# A nanobody against a dinitrogenase iron-molybdenum cofactor biosynthesis domain

The target was a dinitrogenase iron-molybdenum cofactor biosynthesis domain-containing protein from the TACK group.

Target sequence: MRLAVPIDEDKGLDSIVSNVFARANKFIIIDLVDHDIKDYEIFDNEAKTFPHGAGPVAIKILIDRGVDTILAPEIGLGTRELIKEKGLKLYLIKPGKKVSEVIKEVF

Starting nanobody, numbered sequentially along the chain: QVQLVESGGGLVQVGGSLRLSCVVSGSISDLYSMGWYRQAPGKRREMVADIGEDGTAIYAGSVKGRFTISRDNAKKTSYLQMNNVKPEDTGVYYCRLHNGGTYWGQGTQVTVSS

Backbone model:
Amino acid sequence: MRLAVPIDEDKGLDSIVSNVFARANKFIIIDLVDHDIKDYEIFDNEAKTFPHGAGPVAIKILIDRGVDTILAPEIGLGTRELIKEKGLKLYLIKPGKKVSEVIKEVF
Amino acid sequence: QVQLVESGGGLVQVGGSLRLSCVVSGSISDLYSMGWYRQAPGKRREMVADIGEDGTAIYAGSVKGRFTISRDNAKKTSYLQMNNVKPEDTGVYYCRLHNGGTYWGQGTQVTVSS
Repeated sequence: MRLAVPIDEDKGLDSIVSNVFARANKFIIIDLVDHDIKDYEIFDNEAKTFPHGAGPVAIKILIDRGVDTILAPEIGLGTRELIKEKGLKLYLIKPGKKVSEVIKEVF
Repeated sequence: QVQLVESGGGLVQVGGSLRLSCVVSGSISDLYSMGWYRQAPGKRREMVADIGEDGTAIYAGSVKGRFTISRDNAKKTSYLQMNNVKPEDTGVYYCRLHNGGTYWGQGTQVTVSS
């Protein structure tokens, strides 16, 4: 699977899950196969700069990068519905934990 | 200006041991995450191990219990101790530095012979 997690500072796999999804500073995308992290990449989230509609923009950015799964803190109902509509999996997670810890907890 | 130099690769017999080193040079203030990846012929480059600033290590399941990643922050160096090596461990090993950007070494060949 190819999953995305919102983060604010790049510390690799030690990055801390952001309090927000669509307006997080960055995303980490992780390739996970059979409980193994095969690779990761981190990029700046351009959706955070949009005055309106950051949720749909963030989702489009992630889809265009081949994401099929989102791990996110609490997000609004409209964004959750759009994620479901696009056929993406969503796991709600607690902010403030290391990405590596959250991956182990969910998978 | 940031350069990563791997060393310690070579030929090793099945069941043997090998230690890889990666030295980071250049103007860099922080070493956040250091990792080791490998690429076998015809396969994608995949993570073997990753170690954060606080020493927390993550391993691929295929190497857990056999390989150990460590780092020496004063020397800006990461190490991969490879024990009980298997034929499937053969490949080019790359070190990775992640500190707001991603930097790769040139790679060092490890060949496990029976």

All structures and outcomes described here were predicted by computation, and none was confirmed by experiment.

## The loops facing target Y40 and D14

The first design combined I58D, Y59F and R96M. In the binder's CDR2, I58 had grazed target L13 and S100, and Y59 target D36. In CDR3, R96 had formed a salt bridge with target D39, lain against target Y40 and hydrogen-bonded to its backbone. Together the swaps were a large predicted loss for binding. No reliable pose emerged, plausibly because methionine could not replace arginine's polar contacts, although no swap was isolated. The starting sequence remained the working design, the basis for each variant until one surpassed it.

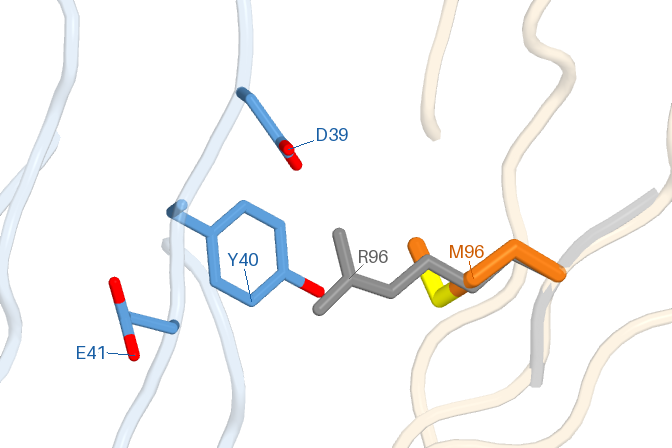
R96M overlaid on the earlier pose, with the old side chain in gray, the new one in orange, and target D39, Y40 and E41 in blue. The close-ups each come from a single predicted structure, whose polar contacts are dashed; the text counts only contacts that most of the models share.

The next swap, H98S, replaced a CDR3 histidine that had hydrogen-bonded to target D10 and rested against target G12, Y40 and I42. What it produced was tighter predicted binding. Serine hydrogen-bonded to target Y40, while binder S33 settled against target G12 and the backbone of binder G101 bonded to target D10. The smaller side chain may have let the loops sit closer. This became the working design.

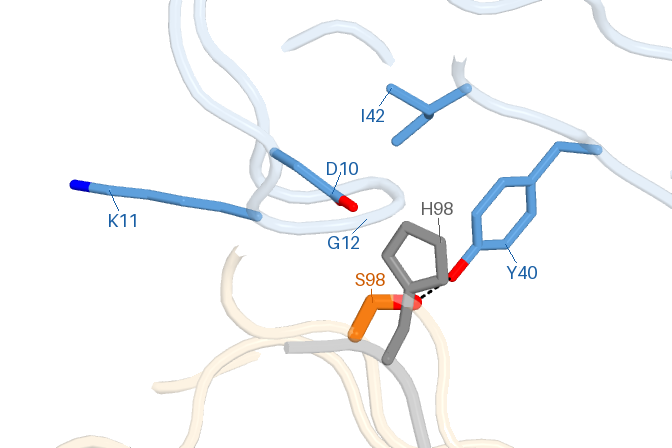
H98S beside target D10, K11, G12, Y40 and I42.

L31G and S33T in CDR1 were then combined with E53S in CDR2. L31 had lacked a steady partner, S33 had lain against target G12, and the backbone of E53 had bonded to target D14. Incorporating the three was predicted to boost affinity. G31 brushed target K11, T33 rested on target D14, and S53 kept the backbone bond. Target K11 lost its contact with binder Y32 but gained a hydrogen bond with binder N99. Removing a negative charge near target D14 may have helped, though the credit could not be divided. All three swaps joined H98S in the working design.

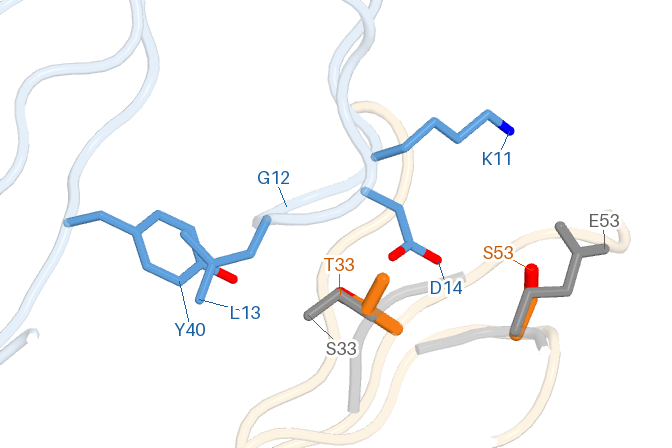
S33T and E53S with target K11, G12, L13, D14 and Y40.

## The base of CDR2 and target L13

D50I altered a CDR2 aspartate that had rested against target L13. In this variant, the binder's modelled hold on the target was much weaker. Isoleucine leaned on target Y40 instead. CDR1 gained hydrogen bonds to target K11 and D14, but binder T33 and M47 lost their packing against target D14 and I37, respectively, and binder E46 lost its salt bridge to target K38. A hydrophobic residue might have seemed a natural partner for leucine, yet it apparently disturbed the wider fit, and it was not kept.

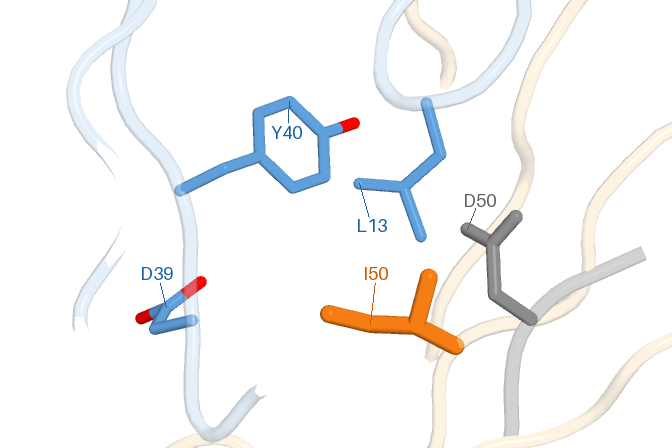
D50I with target L13, D39 and Y40.

D50G removed the same side chain from beside target L13 altogether. This was a predicted loss for binding, though a smaller one than with isoleucine. Glycine made no steady contact, and new hydrogen bonds from binder Y37 to target D39 and binder S53 to target D14 did not compensate. Aspartate, which seemed to offer a useful combination of size and polarity, was retained.

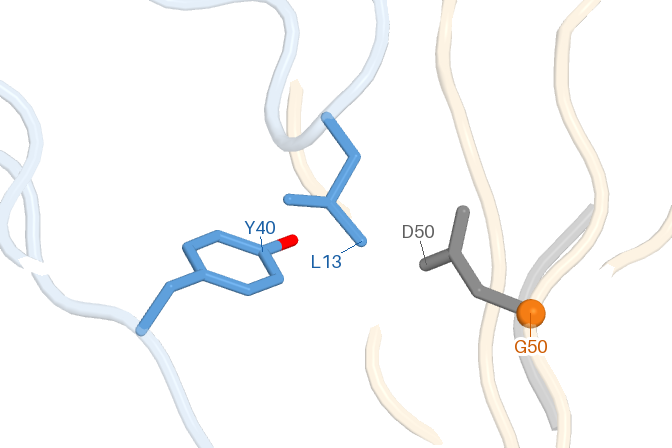
D50G with target L13 and Y40.

## Around target D10, K11 and D39

Another design combined D30T, G31L and S53D. Binder D30 and G31 had brushed target K11, and the S53 backbone had bonded to target D14. What these swaps produced was far weaker predicted binding. The binder could not be placed with confidence. Since leucine had been accommodated at position 31 earlier, the likelier causes were the acid removed near target K11 and the acid added near target D14. None of the swaps was kept.

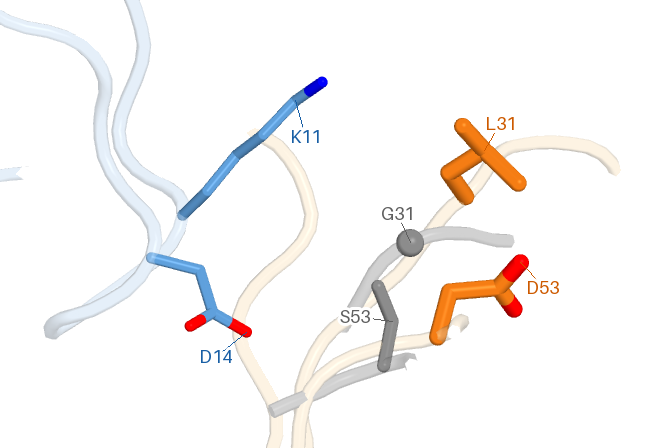
S53D and G31L near target K11 and D14.

R96N changed only the arginine that had engaged target D39 and Y40. Incorporating it was expected to reduce affinity sharply. No dependable pose remained. Asparagine, shorter and neutral, presumably lacked both the reach and the charge to pair with target D39, so arginine stayed.

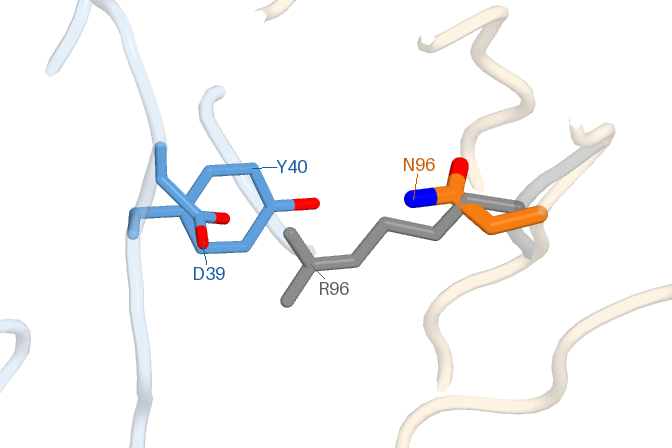
R96N overlaid on the earlier pose, with target D39 and Y40.

R96Y, S98V and G100K all fell in CDR3. R96 had held target D39 and Y40, S98 had hydrogen-bonded to target Y40, and G100 had paired backbone to backbone with target D10. In this variant, the predicted hold on the target was far weaker. The complex was too uncertain to yield contacts. Losing arginine could have sufficed, judging by R96N, although valine also lacked serine's hydroxyl. The working design stood.

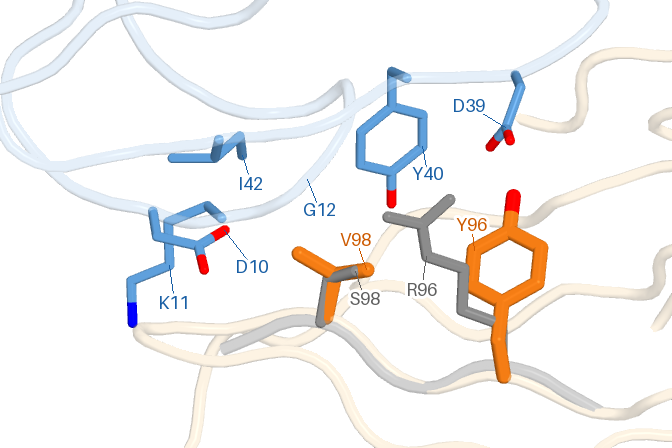
S98V and R96Y overlaid on the earlier pose, near target D10, D39, Y40 and I42.

D30E, G31R and G100L replaced the two CDR1 residues skirting target K11 and the glycine bonded to the backbone of target D10. The combination was a large loss for computed binding and was set aside. With no trustworthy pose, the cause stayed open: arginine may have been repelled by target K11, or leucine may have hindered a CDR3 conformation accessible to glycine.

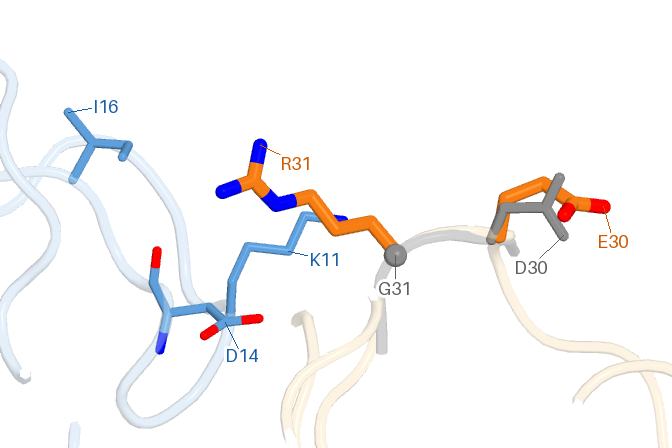
G31R and D30E overlaid on the earlier pose, with target K11, D14 and I16.

## CDR2 and the neighbouring loops

Y59F, now made alone, removed the hydroxyl from a tyrosine at the edge of contact with target D36. What it produced was essentially unaltered predicted binding. Phenylalanine touched target D36 just as lightly, suggesting that the hydroxyl mattered little and that this swap had not driven the first design's result. The working design kept tyrosine.

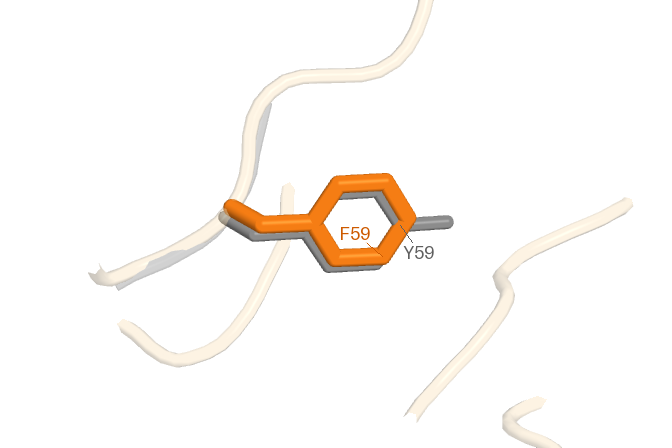
Y59F, with no target residue close enough to be drawn.

G52Q, S53T and N99Q came next. G52 had grazed target D14, the S53 backbone had bonded to that same residue, and N99 had hydrogen-bonded to target K11. Incorporating these swaps greatly reduced predicted affinity. Q52 lay against target D14 and hydrogen-bonded to target K98 and S100, but T53 and Q99 only brushed target D14 and D10, respectively. The new bonds apparently did not make up for those lost, and the design was dropped.

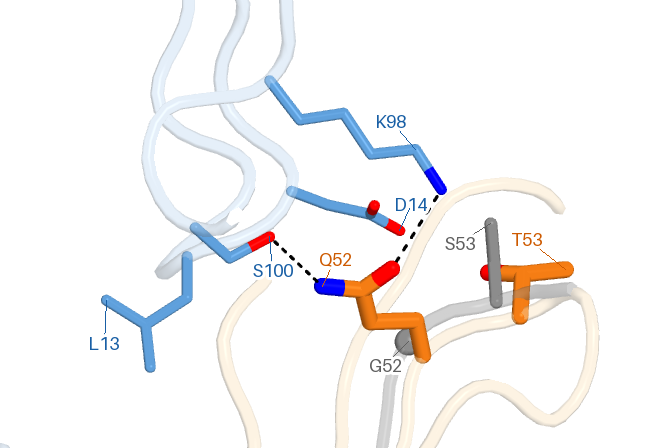
G52Q and S53T with target L13, D14, K98 and S100.

The following design carried G31A, D54E and S98E. G31 had skimmed target K11, D54 had formed a salt bridge with target K98, and S98 had bonded to target Y40. The binder's modelled hold was much weaker, and the swaps were discarded. No clear pose was found. Glutamate at binder position 98 may have brought bulk and like charge too near target D10, though the longer acid at position 54 could also have fitted poorly.

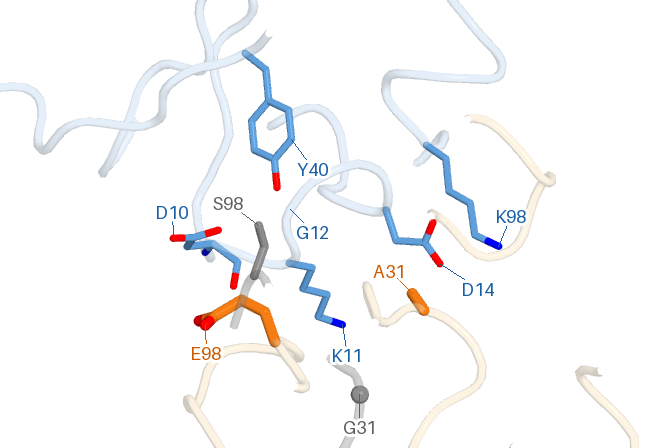
S98E and G31A with target D10, K11, G12, D14, Y40 and K98.

G31R, S53D and N99D placed a charge in each loop. Previously, G31 had grazed target K11, N99 had hydrogen-bonded to it, and the S53 backbone had bonded to target D14. The set was a heavy predicted loss for binding and was not adopted. Its pose was unresolved. Any attraction between D99 and target K11 may have been outweighed by placing arginine near that lysine and aspartate near target D14.

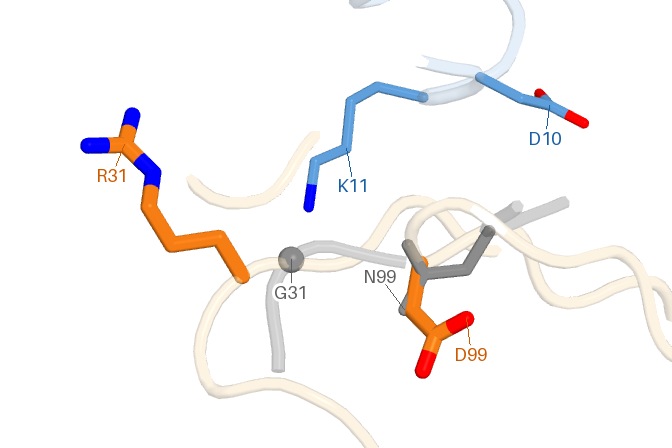
N99D and G31R beside target D10 and K11.

## The patch around target L13 and D14

G31W, D50V and G101K altered, in turn, residues that had brushed target K11, rested on target L13 and bonded through the backbone to target D10. What they produced was much weaker computed binding, so none was retained. There was no credible pose to inspect. Valine may have behaved like isoleucine at position 50, and large side chains in place of the glycines could have crowded the loops.

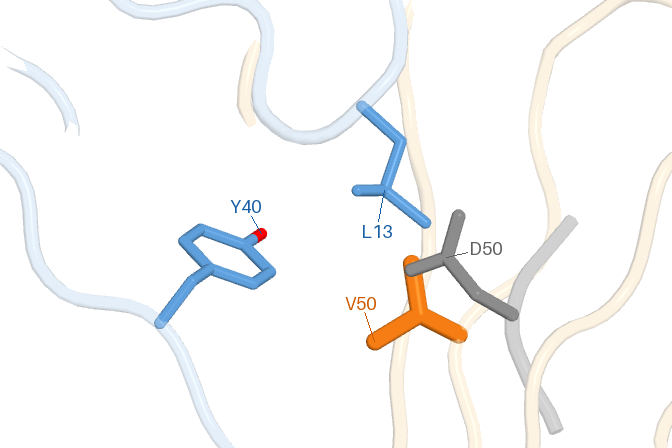
D50V beside target L13 and Y40.

D50M was paired with S53N and G101H. D50 had lain against target L13, while the backbones of S53 and G101 had bonded to target D14 and D10. Incorporating the three was predicted to cut affinity steeply. The binder's position was again uncertain. The result suggested that even a flexible hydrophobic residue suited position 50 poorly, although the other swaps might equally have been responsible. The working design was unchanged.

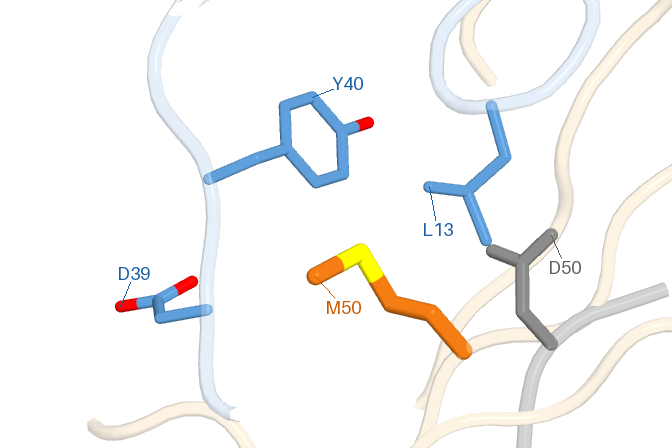
D50M with target L13, D39 and Y40.

Another variant joined G31K, D50V and S53Y, at positions that had met target K11 lightly, target L13 by packing and target D14 through a backbone bond. Its predicted hold on the target was far weaker, and it was set aside. Without a reliable structure, repulsion between lysines, loss of aspartate and the bulk of tyrosine all remained possible causes.

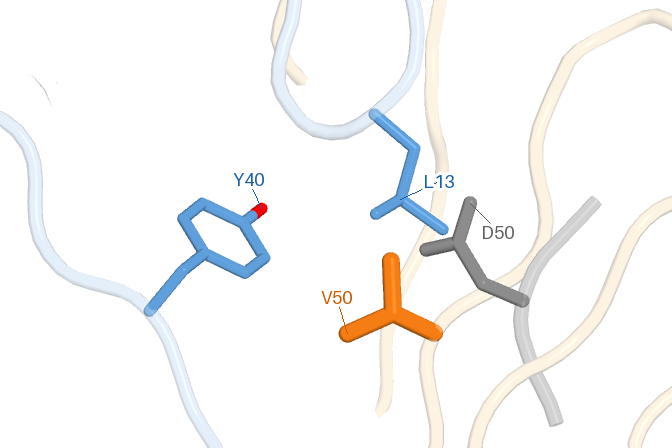
D50V shown with target L13 and Y40.

G52R, Y59F and S98G were then made together. G52 and Y59 had been in marginal contact with target D14 and D36, and S98 had hydrogen-bonded to target Y40. The combination was a loss for predicted binding. R52 lay against target L13 and D14, forming a salt bridge with the latter and a hydrogen bond with target S100. F59 only grazed target I37, and G98 target D10 and K11. The binder shifted: CDR1 made new contacts with target K11 and G12, while binder T33, Y37 and E46 lost theirs with target D14, D39 and K38. Those losses and the missing serine bond probably outweighed the local gains, and the swaps were not kept.

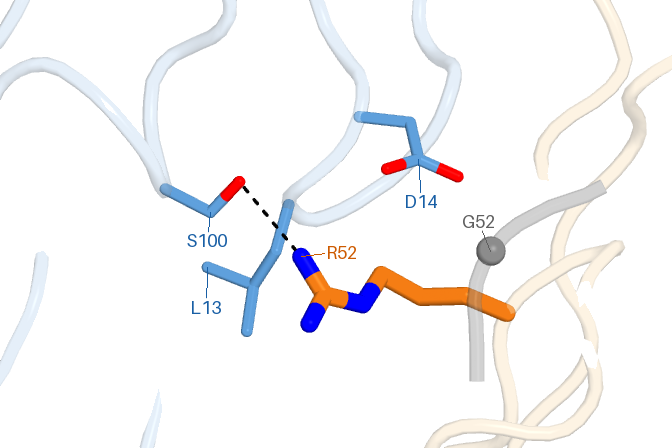
G52R with target L13, D14 and S100.

G31Q, D50I and N99G replaced the glycine skimming target K11, the aspartate against target L13 and the asparagine bonded to target K11. What they produced was far weaker modelled binding, leaving the working design in place. No pose could be trusted. D50I had been very costly alone and could have explained the result, perhaps compounded by removal of the asparagine side chain.

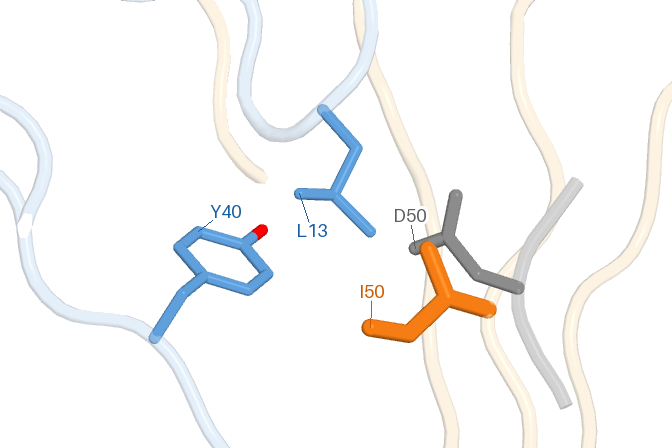
D50I beside target L13 and Y40.

G52I, made alone, put a branched side chain where glycine had just reached target D14. Incorporating it was predicted to reduce affinity greatly. Isoleucine nestled against target L13 and D14, and CDR1 gained hydrogen bonds to target K11 and L13. However, binder T33 left target D14, binder E46 lost its salt bridge to target K38, and binder N99 lost its bond to target K11. Glycine, which seemed to leave room for those contacts to form together, was retained.

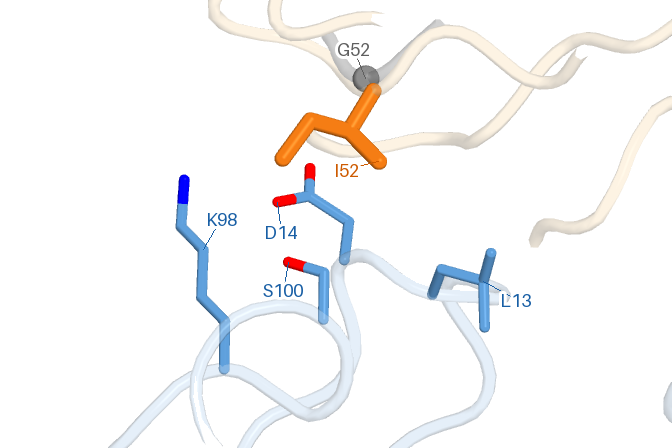
G52I with target L13, D14, K98 and S100.

## The interface as a whole

The best design carried L31G, S33T, E53S and H98S. Its interface was modelled with confidence, and its predicted binding was far better than that of the starting nanobody.

Final sequence: QVQLVESGGGLVQVGGSLRLSCVVSGSISDGYTMGWYRQAPGKRREMVADIGSDGTAIYAGSVKGRFTISRDNAKKTSYLQMNNVKPEDTGVYYCRLSNGGTYWGQGTQVTVSS

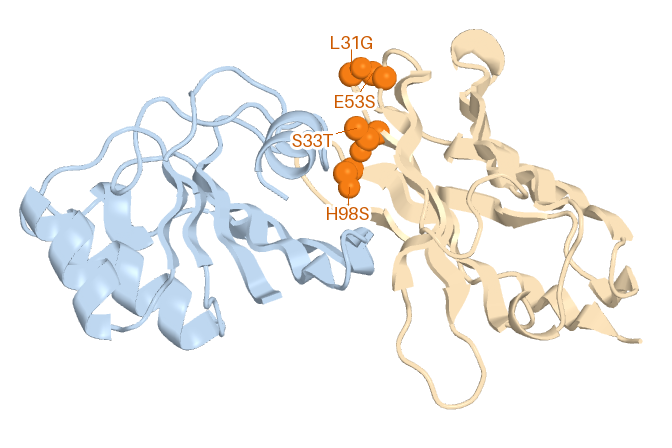
The whole complex, with the target in pale blue, the binder in pale orange and the side chains that differ from the start as orange spheres.

The predictions favored a binder anchored along the target strand from D36 to Y40. The clearest requirement there was a long, positive side chain at binder position 96, where arginine engaged target D39 and Y40. A small polar serine at binder position 98 suited target Y40 better than histidine did. The framework also took part: aromatic Y37 rested on target D39, acidic E46 paired with target K38, M47 lay against target I37 and bonded to the backbone of target K38, and the G61 backbone bonded to target D36.

Against the target's loops, the predictions favored compact residues. Binder D50 sat beside target L13, and binder T33, G52 and S53 surrounded target D14. Acidic D54 met target K98, N99 bonded to target K11, and the backbones of G100 and G101 reached target D10. Of these, only D50 and G52 were supported by single swaps, so the other preferences were less certain.

The predictions argued against replacing R96, making position 50 hydrophobic or removing its side chain, and enlarging G52. More tentatively, they disfavored bulk at the CDR3 glycines and like charges beside target D10, K11 or D14. New contacts at a swapped residue did not improve predicted binding when established ones, such as the salt bridge between binder E46 and target K38, were lost in exchange.